# Antibody substitutions against a Winogradskyella DUF1311 domain-containing protein

Target, a DUF1311 domain-containing protein from Winogradskyella: MRFRIFYKLLFGSMLFGFSQNTKDVGFIKEQTYLKYSEKVDCNNTSGSNFETRICLNIKLRRVDSIMLSKFDKFVNTVNNDSLKSIFLDYQKNWEAERKSISLLKSDGFKGHVEAIIYMSSMVELTKLRLKAIANILDEED

Starting Fv, with heavy (HC) and light (LC) chains each numbered sequentially: VH: EVQLQQSGAELVKPGASVKLSCTASGFDFEFLSMHWVKQRPEKGLEWIGRIYVLSGKAKYDPKFQDKATITADTSSNTAYLQLSSLTSEDTAVYYCAGEPGYALDYWGQGTTLTVSS VL: DIQMTQSPASLSASVGETVTITCRASGNANKFVAWYQQKQGKSPQLLVYNANKLGDGVPSRFSGSGSGTQYSLKINSLQPEDFGSYYCQHNDLLPSTFGGGTKLEIK

Computed backbone of the complex, before any changes:
């Protein structure tokens, strides 16, 4: 698959002072989100790539947690155990799909740009899933 | 850190309409379900309805379905409760509450609505 | 819709006592039950969610329990600041409902 050739960002990252800020890039793709020791006010950032990644990580943690809570509410109204198991498997498979799509989108990029593309994709896909689950919750009688 | 700020007290005449507001800060508004709760003197809490901000879809208790309209504006992080055809039975304190996951973790300070001729 | 029948409607107890407030759901609530405290003139505050999980900053003398149709809030070793009104709530897919409330008066 050659998606990495077609997804280059036009933005260059400034490398000055960023070496320590890229150590976590390898771990982002192994976990849904990371813990950062740095405290960033996401309502008042400098706009740096490092702060952008931290704020994307916080947003991903929030939206993932909320999506899971809405899914939990939905699945616990399903009265058929076989059907409940199918919904649980579907959700697990969707989580794997979210990761795969985000890996594909970020392929061919490096450092901060790679992390930003990956986490932005994770956030947006999770928002779409949350909206889909919320629509089911609002329509089900 | 999360705050729900409600609009000020209202004094209105029977038959009018009113629109109450609730502005959120300190949380991603689009991820909340925003609830409205009525409390009359000597009465408990009554659930009016909720809006799931991300979908824009509202759900109501049947007894409020013809009385209340709940909307949200993500550009201003504000939820609204519109009450129509006001009567003395609508005199109450109205709370907004925010649901991030399972329950109403965040509450506004309440808005007193008085319907008087 | 699931209705919540809360009892007792009022309760009088001394500081240091342990009290229990109950809610009966008209159908299986699947542990999507929360408890709120409302002090006179104030907004409600979350105490318990998902039947038995404490909200942030809630003292450990509060605890919730229950499943199916039967749910309880327990307050161990009552403090003067615990008097006020208490409400259970069922909050899932269906229109949400509150119990009728319990007014806790401390002697």
């Amino acid at each position: 698959m050659r998606f990495r050739i077609f997804y280059k960002l036009l933005f260059g990252s400034m490398l000055f002072g960023f070496s320590q800020n890229t150590k976590d890039v390898g771990f982002i793709k192994e976990q849904t989100y990371l813990k950062y020791s740095e405290k960033v006010d996401c309502n008042n950032t400098s706009g740096s790539n490092f702060e952008t990644r931290i704020c994307l990580n916080i947003k991903l943690r929030r939206v993932d947690s909320i999506m899971l809570s809405k899914f939990d509410k939905f699945v616990n109204t399903v009265n058929n155990d076989s059907l409940k198991s199918i919904f649980l498997d579907y959700q697990k498979n969707w989580e794997a799909e979210r990761k795969s799509i985000s890996l594909l989108k970020s392929d061919g990029f490096k450092g901060h740009v790679e992390a930003i593309i990956y986490m932005s994709s994770m956030v947006e896909l999770t928002k779409l899933r949350l909206k889909a689950i919320a629509n089911i919750l609002d329509e089900e009688d | 850190e999360v705050q729900l700020q409600q609009s000020g007290a209202e004094l209105v005449k029977p038959g009018a309409s009113v629109k109450l507001s609730c502005t959120a800060s300190g949380f991603d508004f689009e991820f909340l379900s925003m609830h409205w709760v009525k409390q009359r003197p000597e009465k408990g809490l009554e659930w009016i309805g909720r809006i799931y901000v991300l979908s824009g879809k509202a759900k109501y208790d049947p007894k409020f379905q013809d009385k209340a309209t709940i909307t949200a504006d993500t550009s201003s992080n504000t939820a609204y409760l519109q009450l129509s055809s006001l009567t003395s039975e609508d005199t109450a304190v109205y709370y907004c509450a925010g649901e991030p996951g399972y329950a109403l973790d965040y509450w506004g300070q309440g808005t007193t609505l008085t319907v008087s001729s | 819709d699931i209705q919540m029948t809360q009892s007792p409607a009022s309760l009088s107890a001394s500081v240091g006592e342990t009290v229990t407030i109950t809610c009966r759901a008209s159908g299986n609530a699947n542990k999507f039950v929360a408890w709120y405290q409302q002090k006179q003139g104030k907004s409600p505050q979350l105490l318990v969610y998902n039947a038995n999980k404490l909200g942030d900053g809630v003292p450990s003398r509060f605890s919730g329990s229950g499943s199916g149709t039967q749910y309880s809030l327990k307050i161990n070793s009552l403090q003067p600041e615990d008097f006020g009104s208490y409400y259970c709530q069922h909050n899932d897919l269906l229109p949400s409902t509150f119990g009728g409330g319990t007014k806790l008066e401390i002697k």

All structures and binding effects here came from computation rather than measurement.

## CDR-H1 and the light-chain contacts

The first mutant had glutamine in place of HC Asp28, which formed a salt bridge with target Arg62, and asparagine in place of LC Phe32, which lay against target Lys73 and Asn76. Owing to these substitutions, the predicted complex weakened sharply, and the starting Fv remained the working design. No reliable binding mode emerged, so neither change could be singled out.

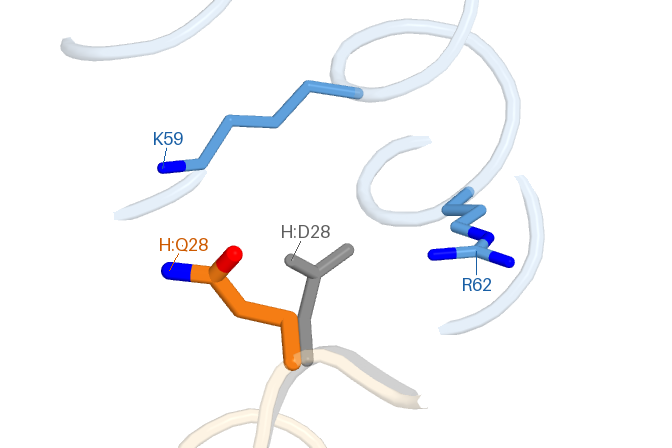
Glutamine in place of HC Asp28, overlaid on the earlier pose near target Lys59 and Arg62, with the old side chain gray, the new one orange and target residues blue. Dashes in these pictures mark polar contacts in a single prediction; the text counts only contacts that most of the models share.

Leucine in place of HC Glu30, which paired with target Lys59 and Lys127, was combined with glutamate in place of LC Leu93, which contacted target Thr77 and Leu137. Predicted affinity fell steeply, and the pose was uncertain. Removing a charge partner for the lysines, or adding charge at a nonpolar contact, may have been responsible.

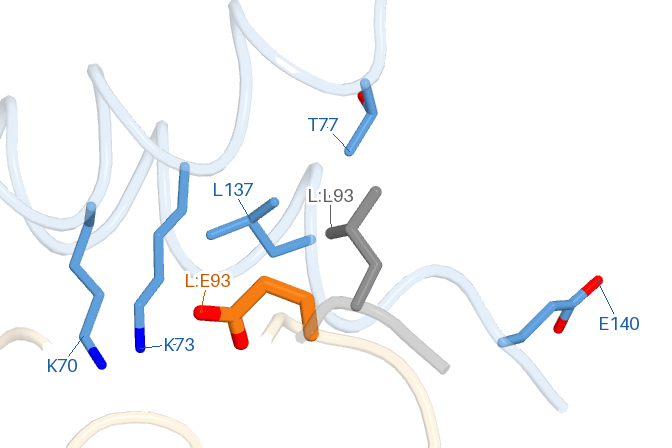
Glutamate in place of LC Leu93, with target Lys73, Thr77 and Leu137.

## CDR-H2 and neighboring loops

Next came serine in place of HC Tyr52, which rested on target Lys70, Leu130 and Ala134, and lysine in place of HC Pro100, which grazed target Ile66 and Ser69. Against the working design, this mutant was predicted to be far worse. It could not be placed reliably, perhaps because serine covers little surface or because losing proline loosened CDR-H3.

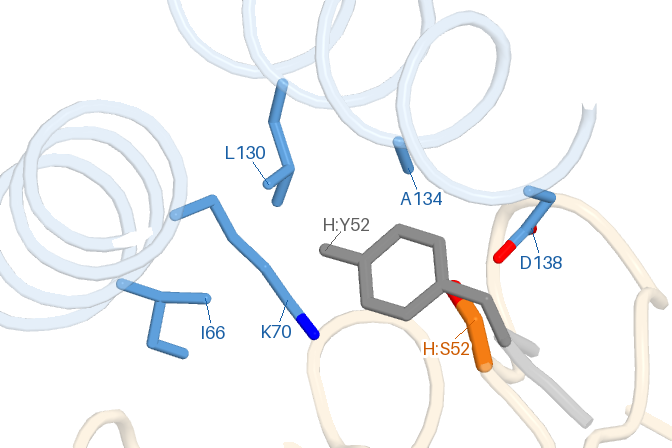
Serine in place of HC Tyr52, with target Lys70, Leu130 and Ala134.

Lysine in place of HC Tyr52 was then paired with valine in place of HC Phe31, whose ring met target Lys59, Val63, Ile66 and Lys127. With both installed, the Fv was modelled as a much inferior binder, without a dependable pose. Losing either aromatic ring could have left nonpolar target surface uncovered.

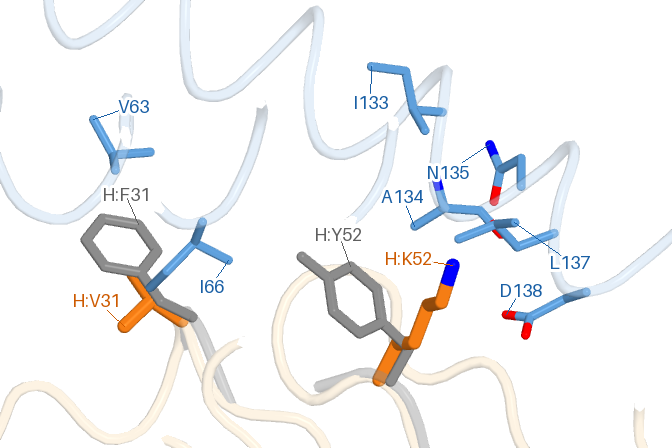
Valine in place of HC Phe31 and lysine in place of HC Tyr52, overlaid on the earlier pose near target Val63, Ile66 and Ala134.

Another mutant had tyrosine in place of both HC Leu54, which touched target Leu130 and Lys131, and LC Phe32, beside target Lys73 and Asn76. Owing to this pair, the computed complex weakened greatly. Its geometry was unresolved, though crowding by the ring at HC 54 was one possibility.

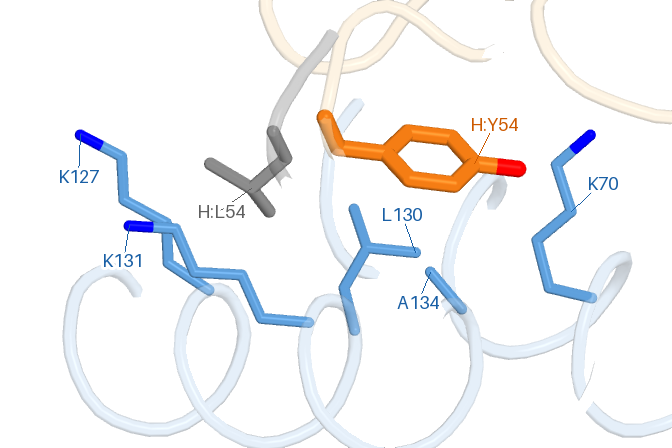
Tyrosine in place of HC Leu54, with target Lys127, Leu130 and Lys131.

Valine in place of HC Leu54 was tested with alanine in place of HC Ser55, which hydrogen-bonded to target Asp138. Predicted affinity rose, and this mutant became the working design. Valine kept the Leu130 and Lys131 contacts, while alanine only brushed target Ala134, Asn135 and Asp138. Backbone hydrogen bonds appeared from HC Gly101 to target Ser69, and from HC Tyr102 and LC Asn91 to target Lys73. The smaller side chains may have let the Fv settle more closely.

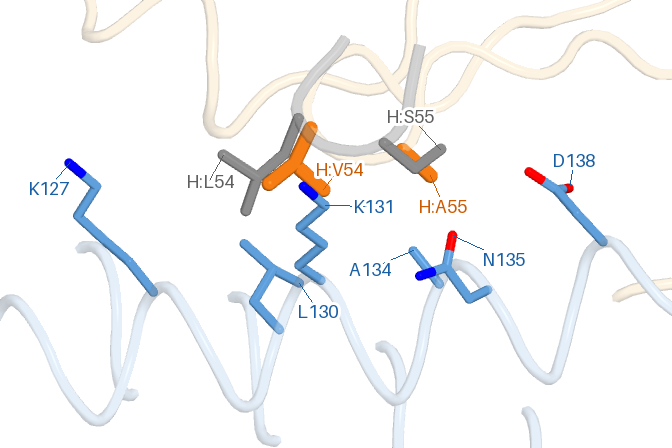
Valine in place of HC Leu54 and alanine in place of HC Ser55, with target Leu130, Lys131, Ala134 and Asp138.

## CDR-H1, CDR-H3 and flanking positions

Leucine in place of HC Gly26, at the fringe of target Arg62, accompanied lysine in place of HC Asp28, which now paired with target Lys59 and Arg62. The prediction was far worse than for the working design, with no trustworthy pose. Lysine may have been repelled by this basic patch, or the loop may have needed glycine's flexibility.

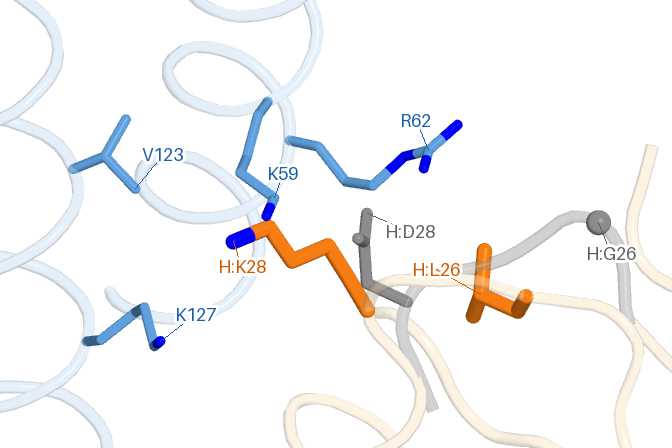
Lysine in place of HC Asp28 and leucine in place of HC Gly26, overlaid on the earlier pose near target Lys59 and Arg62.

The next mutant had tyrosine in place of HC Lys57, which lay against target Asp138, and threonine in place of HC Tyr102, which contacted target Ser69 and hydrogen-bonded to Asp72 and Lys73. With these installed, the Fv was predicted to be a far poorer binder. HC Tyr57 added contact with target Ala134 and a hydrogen bond to Asn135, but HC Thr102 scarcely reached Ser69. HC Tyr52 also lost target Lys70, and HC Gly101 lost its bond to Ser69. The thinner CDR-H3 contact probably outweighed the gains.

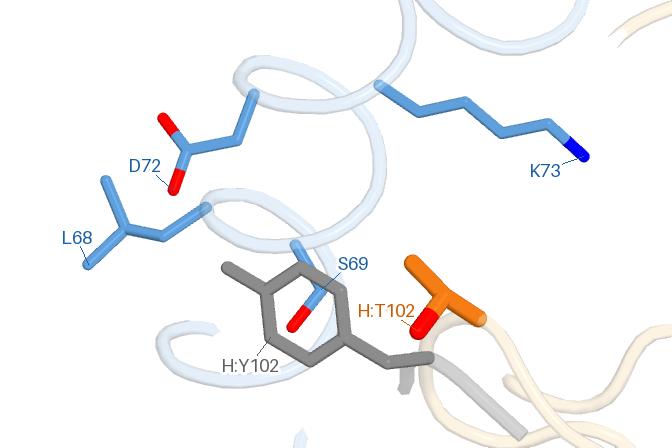
Threonine in place of HC Tyr102, with target Ser69, Asp72 and Lys73.

Arginine in place of HC Gly101, whose backbone bonded to target Ser69 and Lys70, was combined with lysine in place of LC Phe32, next to target Lys73 and Asn76. Owing to these changes, the predicted complex strengthened, and both entered the working design. Arginine preserved the backbone bonds, stretched along target Ser65, Ile66 and Ser69, and hydrogen-bonded to Ser65. LC Lys32 formed a salt bridge with target Asp72. Together these apparently outweighed losing the HC Tyr102 contact with Asp72 and the HC Glu99 salt bridge to target Lys73.

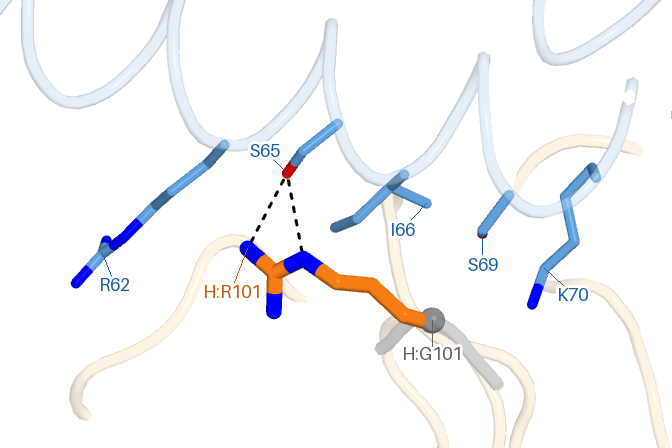
Arginine in place of HC Gly101, with target Ser65, Ile66, Ser69 and Lys70.

Lysine in place of HC Arg50, a salt-bridge partner of target Asp138, came with arginine in place of HC Tyr102, which now rested on target Ser69. Predicted affinity dropped sharply, and no pose was reliable. Lysine may have lacked arginine's reach, or the added charge at HC 102 may have been unwelcome near target Lys73.

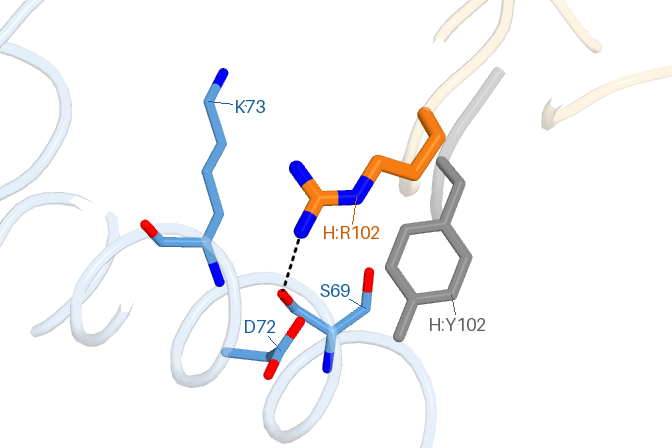
Arginine in place of HC Tyr102, with target Ser69, Asp72 and Lys73.

## CDR-H2 and the surrounding contacts

Isoleucine in place of HC Val54, on target Leu130 and Lys131, was paired with histidine in place of LC Asn30, which grazed target Asn76. This mutant was predicted to be better than the working design and replaced it. Isoleucine additionally reached target Lys127, whereas histidine made no lasting contact. The extra nonpolar contact was the likelier cause, although it was not tested alone.

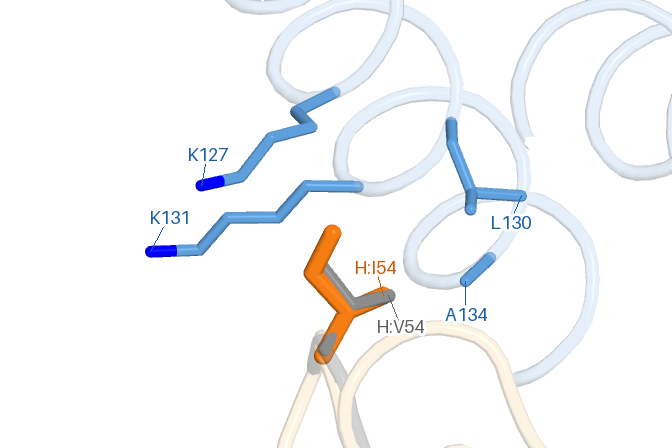
Isoleucine in place of HC Val54, with target Lys127, Leu130 and Lys131.

Arginine in place of HC Ile54 and alanine in place of HC Arg101 then altered the contacts with target Lys127, Leu130 and Lys131 and with target Ser65, Ile66 and Ser69, respectively. With both installed, the Fv was expected to bind far less well, and its placement was uncertain. Arginine probably suited the lysine-flanked patch poorly, while alanine was too short to cover Ser65.

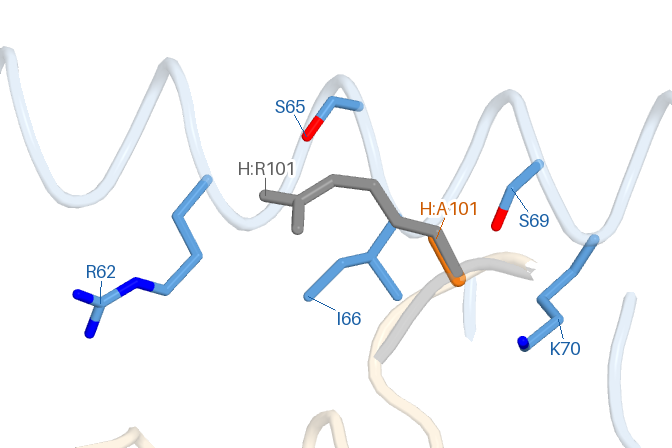
Alanine in place of HC Arg101, overlaid on the earlier pose near target Ser65, Ile66 and Ser69.

Tyrosine was introduced in place of both HC Phe27, against target Arg62 and Ile66, and HC Arg50, paired with target Asp138. Owing to these substitutions, the modelled complex weakened greatly and had no credible pose. Loss of the salt bridge was a plausible cause, as was a hydroxyl beside Ile66.

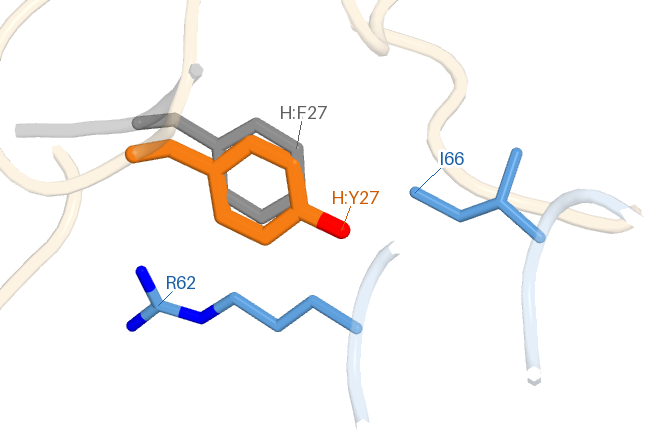
Tyrosine in place of HC Phe27, with target Arg62 and Ile66.

## The CDR3 loops, CDR-H1 and CDR-H2

Tryptophan in place of HC Tyr102, on target Ser69, was combined with phenylalanine in place of LC Asn91, which lightly touched target Lys73. Predicted affinity stayed about the same, and neither was retained. Tryptophan hydrogen-bonded to Ser69 and contacted target Lys70, Lys73 and Leu137, while LC Phe91 and Asp92 made backbone bonds to Lys73. These gains were perhaps offset as HC Arg101 lost its backbone bonds and HC Tyr52 lost Lys70.

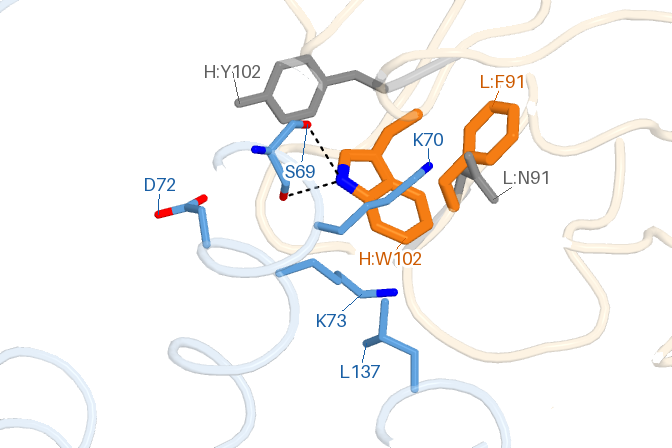
Tryptophan in place of HC Tyr102 and phenylalanine in place of LC Asn91, with target Ser69, Lys70, Lys73 and Leu137.

Leucine in place of HC Asp28, the partner of target Lys59 and Arg62, accompanied valine in place of HC Ala55, on target Ala134. The mutant was predicted to be roughly equivalent to the working design, which was kept. Leucine lay against Arg62, and valine extended to target Asn135. HC Phe27 and Phe31 left target Ile66 but gained Lys59 and Leu130, respectively. The salt bridges at HC 28 therefore appeared replaceable in this combination.

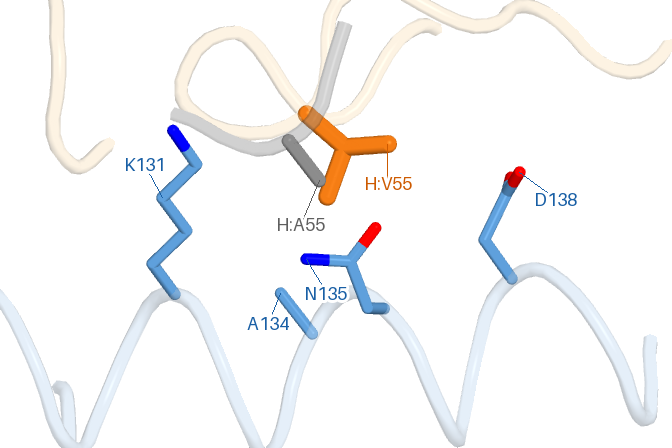
Valine in place of HC Ala55, with target Ala134, Asn135 and Asp138.

Tryptophan in place of HC Phe31, which spanned target Lys59, Arg62, Val63, Ile66 and Lys127, was paired with lysine in place of HC Arg101, which hydrogen-bonded to target Ser65. With these installed, the Fv was predicted to be an inferior binder. Tryptophan lost Lys127, and lysine lost the Ser65 bond while keeping its other contacts. Either loss could explain the decline.

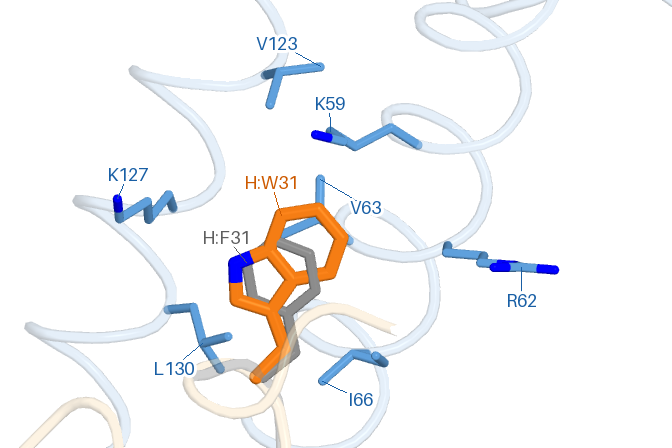
Tryptophan in place of HC Phe31, with target Val63, Ile66 and Lys127.

## The whole interface

The best design carried HC Ile54, Ala55 and Arg101 with LC His30 and Lys32. It was predicted to bind far better than the starting Fv, through a confidently modelled interface.

Final sequence: VH: EVQLQQSGAELVKPGASVKLSCTASGFDFEFLSMHWVKQRPEKGLEWIGRIYVIAGKAKYDPKFQDKATITADTSSNTAYLQLSSLTSEDTAVYYCAGEPRYALDYWGQGTTLTVSS VL: DIQMTQSPASLSASVGETVTITCRASGNAHKKVAWYQQKQGKSPQLLVYNANKLGDGVPSRFSGSGSGTQYSLKINSLQPEDFGSYYCQHNDLLPSTFGGGTKLEIK

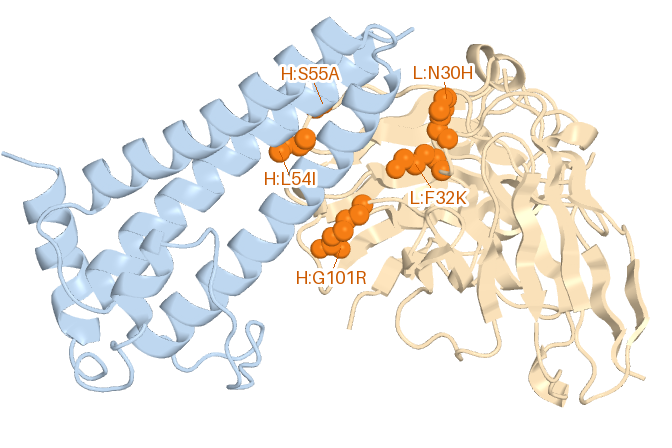
The final complex, with the target pale blue, the binder pale orange and side chains differing from the start as orange spheres.

Because substitutions came in pairs, individual preferences remained inferences. The predictions favored aromatic cover of the target's helices, with HC Phe27 and Phe31 around Ile66 and HC Tyr52 over Lys70, Ala134 and Leu137. They favored a branched aliphatic residue at HC 54 against target Leu130, a small residue at HC 55, arginine at HC 101 along target Ser65, and an aromatic ring at HC 102.

Complementary charges completed the interface: HC Glu30 with target Lys127, HC Glu99 with Lys70, HC Arg50 with Asp138, LC Lys32 with Asp72 and, less strictly, HC Asp28 with Lys59 and Arg62. The predictions argued against removing the aromatic rings at HC 31, 52 and 102, replacing HC Arg50, putting tyrosine or arginine at HC 54, and adding positive charge opposite the target's basic patches.